Client: Which surface of the target does this nanobody cover?

Consultant: It covers a mostly helical face of a bacterial Xre family antitoxin, where leucines lie among lysines and acidic side chains, beside a short loop.

Client: Here is the target: MIKSELLRKKIDESGYKQSFIAKSIELTPCGLRLKISNKNEFKASEIMKLSELLSISKEERDLIFFD

And the starting nanobody: QVQLQESGGGLVQAGGSLRLSCAASGTISNIRFMGWYRQAPGKERELVAGILSAGGTGYADSVKGRFTISRDNAKNTVYLQMNSLKPEDTAVYYCAVVLRSRYNPRGFEDYWGQGTQVTVSS

This is the structural model for those sequences.
């Protein structure tokens, strides 16, 4: 499970709409919403694309995505 | 550059408490992450707790409800309050601090403490 609150804060700080983020990592808006809410898991490639888009460091990834 | 001074480790009985401190000094700007990792003998290093720049905190499931991370921004110091300690918490605890690079805006600078031993006896 990911830390949804922390990821939502990163998204809010970016100023990007969720639809833009979804497109950028090759998901539908619904698909992204389900993953943010822990209904589906993120793939490793999606986590890396999010990290580039949102400027997320390795340690921040460890906290948000990996436990 | 940046130096990290860790303190607060030691030997404690199960059920006891310890408070770890990590003070960052030197050229410090744009802190993205402050937190704690631990490594027990024969195991891989694992994230214990962290604080993001916006103040959001997170914990490993194994310590949730027992450990509390906090930060004193004026002192650039992060604390880990460890309550209800178990023998399984025995490890070397490492402080980690991540800064946004001033010279490469897409880059990060990672700093690690030398580690402090925490030993929990039954």
């Amino acid at each position: 499970m990911i830390k949804s609150e922390l990821l939502r804060k990163k998204i809010d700080e970016s100023g990007y709409k969720q639809s833009f983020i979804a497109k950028s990592i090759e998901l539908t808006p619904c698909g992204l919403r389900l993953k943010i809410s822990n209904k589906n898991e993120f793939k490793a490639s999606e986590i890396m694309k999010l990290s580039e888009l949102l400027s997320i460091s390795k340690e921040e990834r460890d906290l948000i995505f990996f436990d | 550059q940046v130096q990290l001074q860790e303190s607060g480790g030691g030997l404690v009985q199960a059920g006891g408490s310890l408070r770890l401190s990590c003070a960052a000094s030197g050229t410090i700007s744009n802190i993205r992450f402050m937190g704690w990792y631990r490594q027990a003998p024969g195991k891989e290093r694992e994230l214990v707790a962290g604080i993001l720049s916006a103040g959001g905190t997170g914990y490993a499931d194994s310590v949730k409800g027992r450990f509390t991370i906090s930060r004193d921004n004026a002192k650039n110091t992060v604390y880990l309050q460890m309550n209800s300690l178990k023998p399984e918490d025995t490890a070397v605890y490492y402080c980690a601090v991540v800064l946004r690079s001033r010279y490469n805006p897409r880059g990060f600078e990672d700093y690690w403490g030398q580690g402090t031993q925490v030993t929990v006896s039954s």

Consultant: Every structure and outcome we discuss is a computed prediction, not a measurement. Numbering runs sequentially along each chain, without an antibody scheme. Mutations are always in the binder, and each mutant is compared with the template, the best design so far.

Client: In CDR2, L52 rests against target L6, E60, L63 and I64; in CDR3, F108 covers the target's S55, I56 and S57 loop. Describe how L52I/F108T binds compared with the starting template.

Consultant: It is predicted to bind more weakly. I52 meets target L6, K9 and K10, while T108 only grazes target S57. Losing the ring's coverage may be the cost, but neither mutation is isolated here.

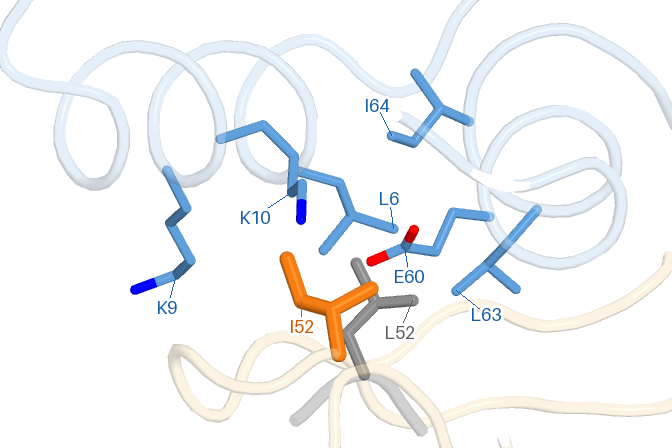
L52I, with the old side chain gray, the new one orange, and target L6, K9, K10, E60, L63 and I64 blue. The close-ups each come from a single predicted structure, whose polar contacts are dashed; only those that persist from model to model count as bonds in the text.

Client: L52W/G56Y changes that same leucine and a CDR2 glycine that skims target L6 and K9. Is it better, worse or the same?

Consultant: Far worse, by prediction. No reliable bound arrangement emerges, so crowding by the two large rings is only a guess.

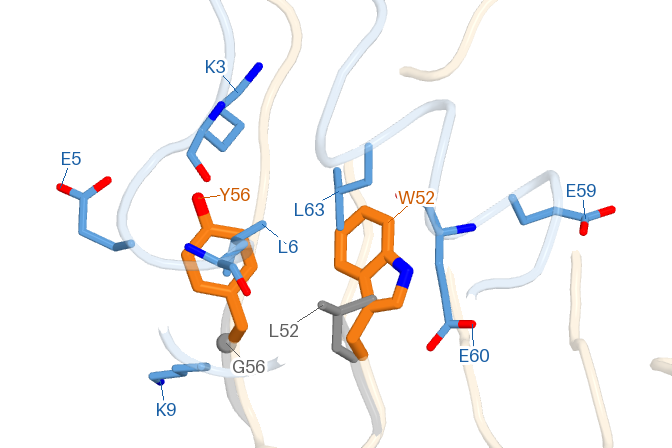
L52W/G56Y laid onto the template's pose, near target L6, K9, E60 and L63.

Client: Binder T57 grazes target L6, and binder V98 leans on target E59. Does T57F/V98N improve binding, or is it a liability?

Consultant: It's a large predicted liability. The mutant has no dependable placement, leaving no contacts to show which mutation is responsible.

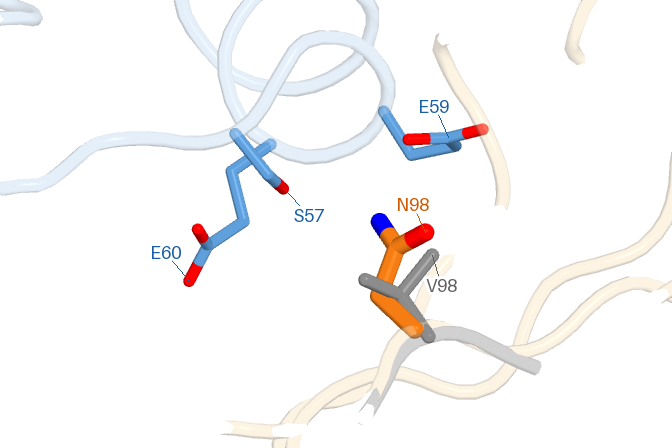
V98N laid onto the template's pose, with target S57, E59 and E60.

Client: In CDR1, R32 forms a salt bridge with target E60 and a hydrogen bond to the target's S55 backbone, but sits near positive K10. Binder A54 brushes target E13. Can R32N/A54E out-bind the template?

Consultant: Yes, it is predicted to, and it becomes the template. N32 hydrogen-bonds to target S57 and E60, E54 pairs with target K10, and binder S53 gains hydrogen bonds to target K10 and E60. Replacing repulsion with attraction around that lysine plausibly helps, although E54 also lies near the target's negative E60.

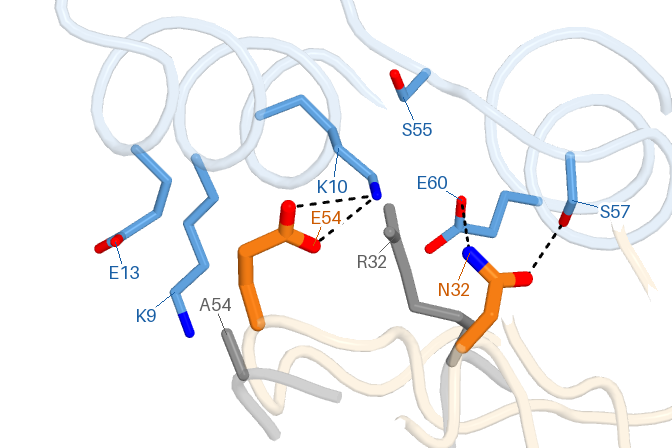
R32N/A54E with target K9, K10, E13, S55, S57 and E60.

Client: N104 in CDR3 makes no lasting contact. Does N104D compromise binding?

Consultant: No, its predicted binding roughly matches the template, which stays. The aspartate finds no steady partner either, probably explaining why its charge matters little.

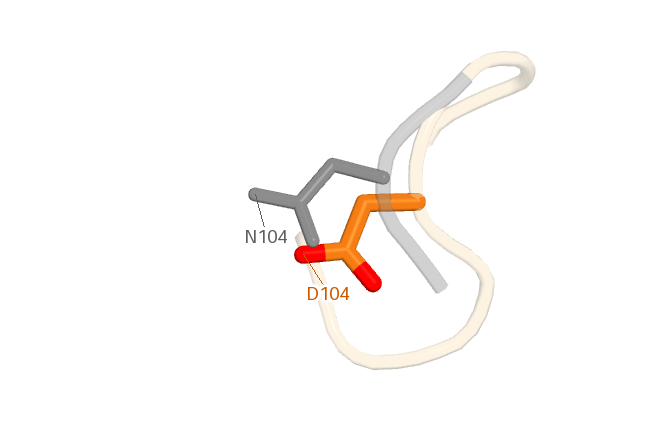
N104D, with no target residue close enough to draw.

Client: F33 in CDR1 lies against target E59 and E60. Describe how F33Y binds by comparison.

Consultant: It is expected to bind more weakly. Tyrosine keeps both contacts, but binder Y37 loses target E59 and its hydrogen bond to D62, and binder L47 loses D62 too. The added hydroxyl seems to disturb the neighbouring framework's fit.

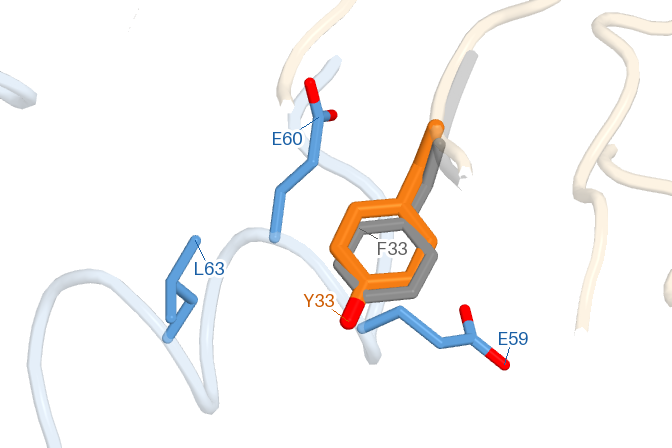
F33Y with target E59, E60 and L63.

Client: Binder E54 touches target K10 and E13, and binder F108 touches target I56 and S57. Is E54S/F108R better, worse or the same?

Consultant: Far worse in the prediction, with no convincing bound position. Giving up a salt bridge and aromatic packing together may remove too much support.

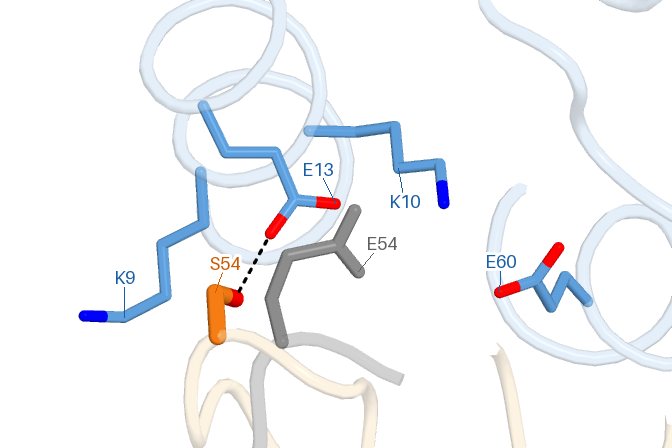
E54S with target K9, K10, E13 and E60.

Client: F33L/G55D replaces the ring over target E59 and E60, plus a CDR2 glycine just reaching target K9. Is that an improvement or a liability?

Consultant: A severe liability, as modelled. Both new residues keep those partners, but binder S53 loses its hydrogen bonds to target K10 and E60. Either mutation might unsettle CDR2.

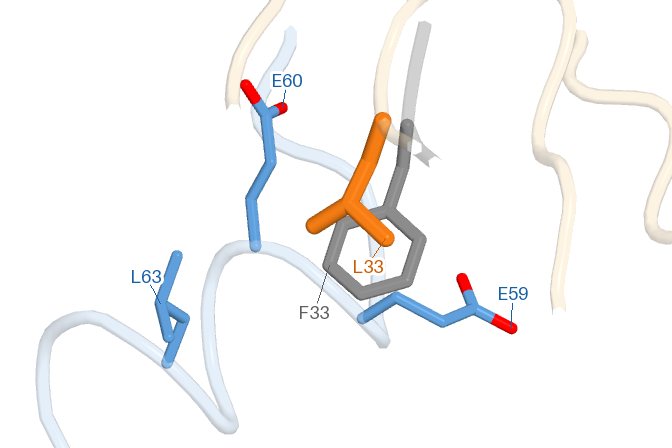
F33L with target E59, E60 and L63.

Client: Binder E54 pairs with target K10 but lies near E60. Binder R100 bonds to the target's S55 backbone, also close to K10. Can E54I/R100Y out-bind the template?

Consultant: Yes, by prediction it can, and both mutations carry forward. I54 lies against target K9, K10 and E13, while Y100 lightly touches target K10 and S55. Removing two like-charge pairings and adding nonpolar packing may outweigh the lost salt bridge and hydrogen bonds, though the credit cannot be divided.

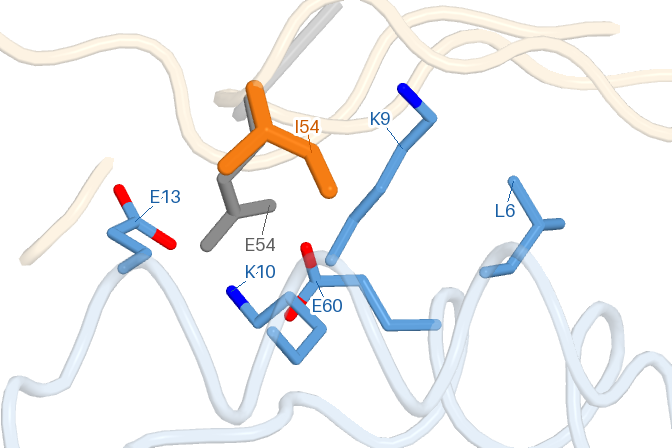
E54I with target L6, K9, K10, E13 and E60.

Client: Binder N32 hydrogen-bonds to target S57 and E60, and binder F33 still covers target E59 and E60. Does N32R/F33L compromise binding?

Consultant: Yes, predicted binding suffers greatly. Arginine regains its salt bridge to target E60 but again approaches K10, and binder D61 loses target D67. L33 keeps the ring's partners, yet both mutants containing it fare badly, suggesting without proving that the ring matters.

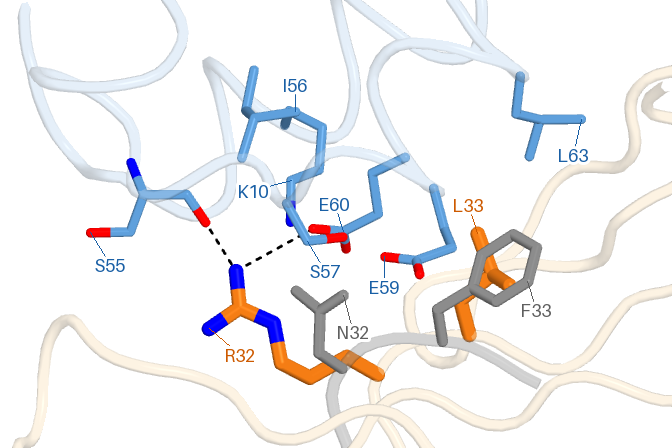
N32R/F33L with target K10, S55, S57, E59 and E60.

Client: Binder G56 only skims target L6 and K9. How does G56S bind compared with the template?

Consultant: About as tightly, the prediction says, so glycine stays. The serine hydrogen-bonds to target K9, but such a bond may do little more than replace one with water.

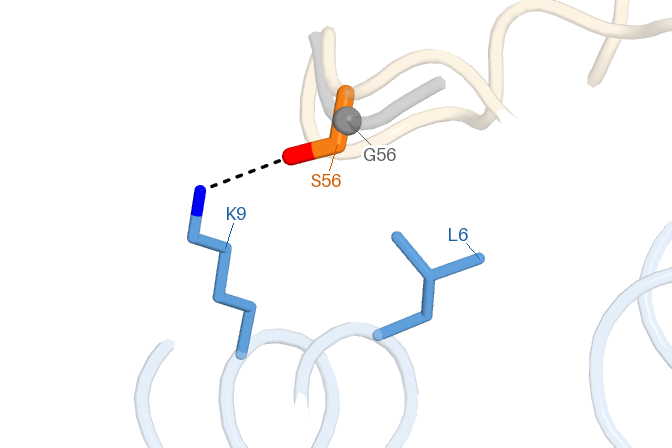
G56S with target L6 and K9.

Client: Binder S53 now just brushes target K10, E13 and E60, while binder F108 spans target S55 to S57. Is S53I/F108Y better, worse or the same?

Consultant: Worse, as computed. I53 has no stable contact, and Y108 bonds to the target's S55 backbone but leaves I56. Binder D61 also loses target D67. Either the missing serine hydroxyl or poorer loop coverage could contribute.

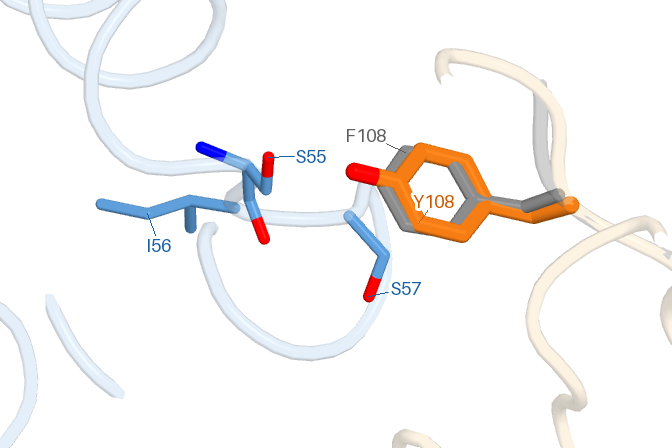
F108Y with target S55, I56 and S57.

Client: G58V/F108Y combines that ring change with replacing a CDR2 glycine that grazes target K3, L6 and L63. Does it improve binding, or is it a liability?

Consultant: It's a major predicted liability, with no trustworthy docking. Valine may not fit, though this pair alone cannot establish that.

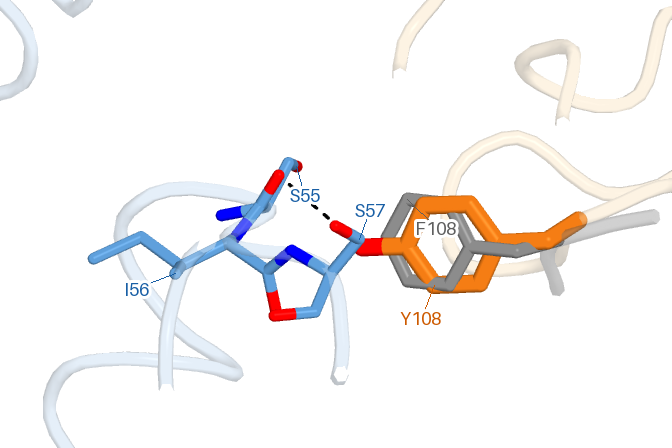
F108Y beside target S55, I56 and S57.

Client: Binder L52 now contacts target L6, K10, E60, L63 and I64. Can L52I alone out-bind the template?

Consultant: Yes, it is expected to, and it becomes the template. I52 keeps target L6, K10 and E60, and binder S53 regains its hydrogen bonds to E60. Branching nearer the backbone may seat CDR2 better despite touching less. The earlier L52I/F108T setback therefore probably reflects F108T or the different surrounding residues.

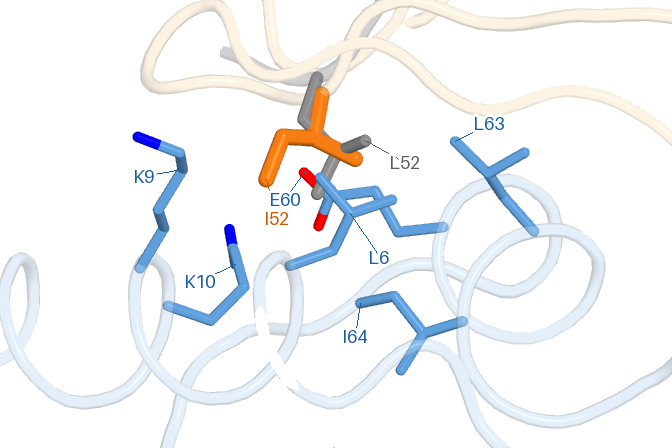
L52I with target L6, K9, K10, E60, L63 and I64.

Client: Binder G58 still sits lightly by target K3, L6 and L63. Does G58V alone compromise binding?

Consultant: Yes, heavily, according to the prediction, and no credible complex forms. Valine is thus damaging without F108Y, perhaps because this spot needs glycine's small size or backbone freedom.

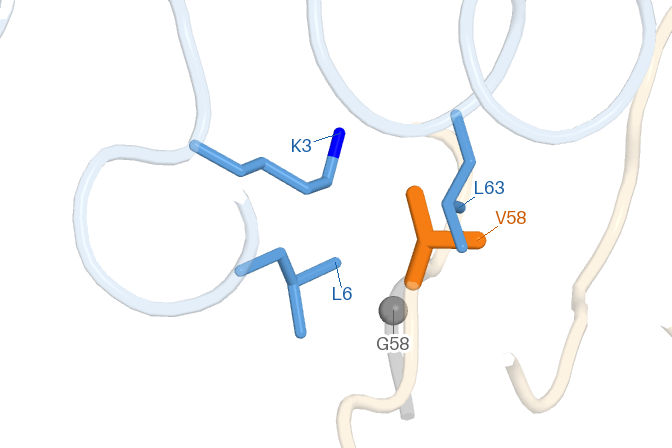
G58V laid onto the template's pose, with target K3, L6 and L63.

Client: Binder I52 nestles against target L6, K10 and E60. Describe how I52Y binds by comparison.

Consultant: It is predicted to bind far more weakly, without a settled position. Together with the tryptophan mutant, this suggests that large rings do not fit here.

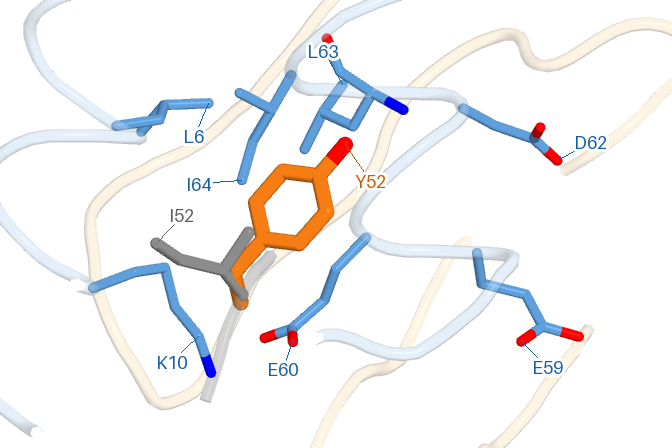
I52Y laid onto the template's pose, near target L6, K10, E60 and L63.

Client: I52L/I54D changes that isoleucine and the one lying on target K9 and E13. Is it better, worse or the same?

Consultant: Far worse, as modelled. L52 touches only target E60 and L63, D54 keeps only target K9, and binder S53 loses its bond to target E13. The short aspartate may pack poorly and disfavor that acidic neighbour. Charge alone is a doubtful explanation, since glutamate here belongs to an earlier improvement.

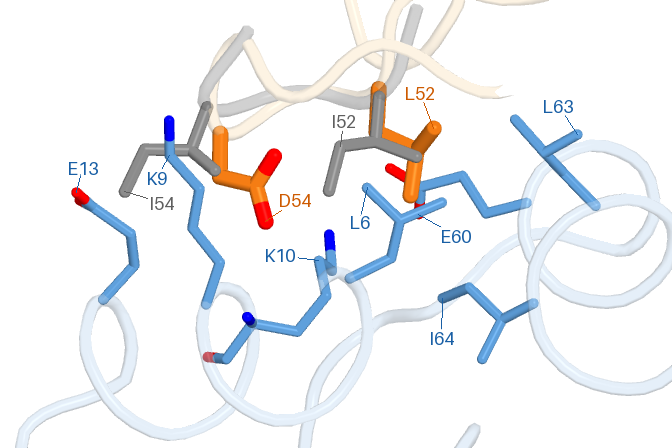
I52L/I54D with target L6, K9, K10, E13, E60 and L63.

Client: Binder R106 makes a salt bridge and a backbone hydrogen bond with target E52, while binder G58 grazes target K3, L6 and L63. Does G58S/R106K help, or is it a liability?

Consultant: It's a predicted liability. Binder S58 reaches target L63 and D67, but K106 has no steady partner, the nanobody shifts, and its Y37 loses target E59 and D62. Added bulk at 58 or the lost arginine anchor could drive the shift.

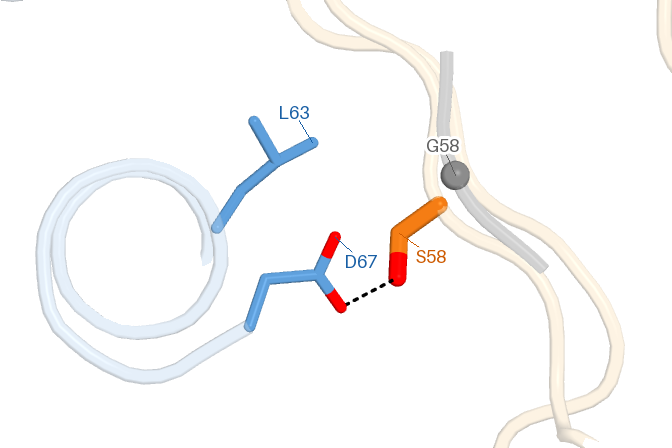
G58S with target L63 and D67, the old binder laid onto the new pose.

Client: Binder I52 meets target L6, K10 and E60, and binder I54 meets target K9 and E13. Can I52L/I54L out-bind the template?

Consultant: No, its predicted binding falls short. L52 adds target L63 and I64, but L54 keeps only target E13, and binder S53 loses its bonds to target K10 and E60. These side chains are isomers, so shape appears to matter beyond greasiness.

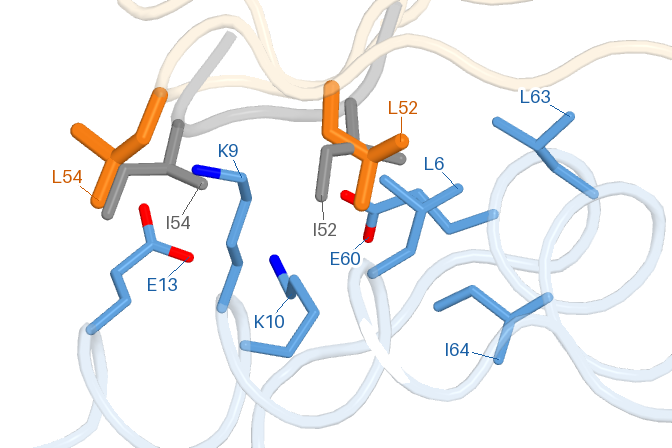
I52L/I54L with target L6, K9, K10, E13, E60, L63 and I64.

Client: Which design is best overall?

Consultant: The one carrying R32N/L52I/A54I/R100Y, predicted to bind far better than the start, with a confidently modelled interface: QVQLQESGGGLVQAGGSLRLSCAASGTISNINFMGWYRQAPGKERELVAGIISIGGTGYADSVKGRFTISRDNAKNTVYLQMNSLKPEDTAVYYCAVVLYSRYNPRGFEDYWGQGTQVTVSS

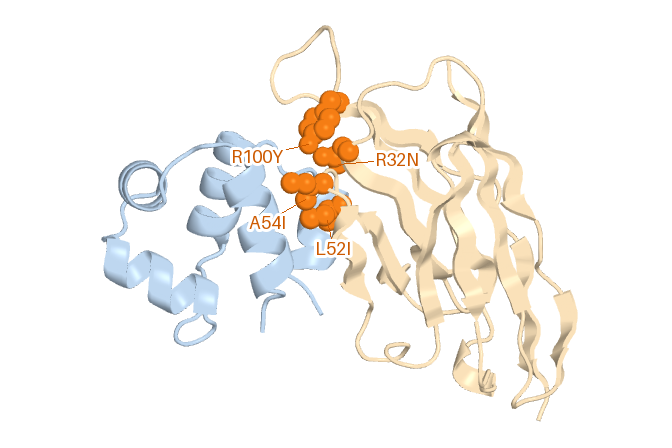
The final complex, target pale blue and binder pale orange, with side chains that differ from the start as orange spheres.

Client: What does this target want from a binder?

Consultant: The predictions favor compact, uncharged side chains along the target's first helix. Binder I52 and I54 supply packing there, flanking S53, whose hydrogen bonds reach target K10, E13 and E60. Nearby, the favored design has neutral hydrogen-bonders in place of arginines: N32 for target S57 and E60, and Y100 for target K10, though neither is tested alone.

They also favor keeping the binder's other supports: F33 on target E59 and E60, F108 across the target's S55 to S57 loop, V98 on target E59, and R106 paired with target E52. In the framework, Y37 and L47 hold target D62, and the backbone of D61 bonds to target D67.

They argue against large rings at binder position 52, aspartate at 54, replacing F33 and enlarging G58. An added contact is expected to be worth little if it disturbs the hydrogen bonds around it.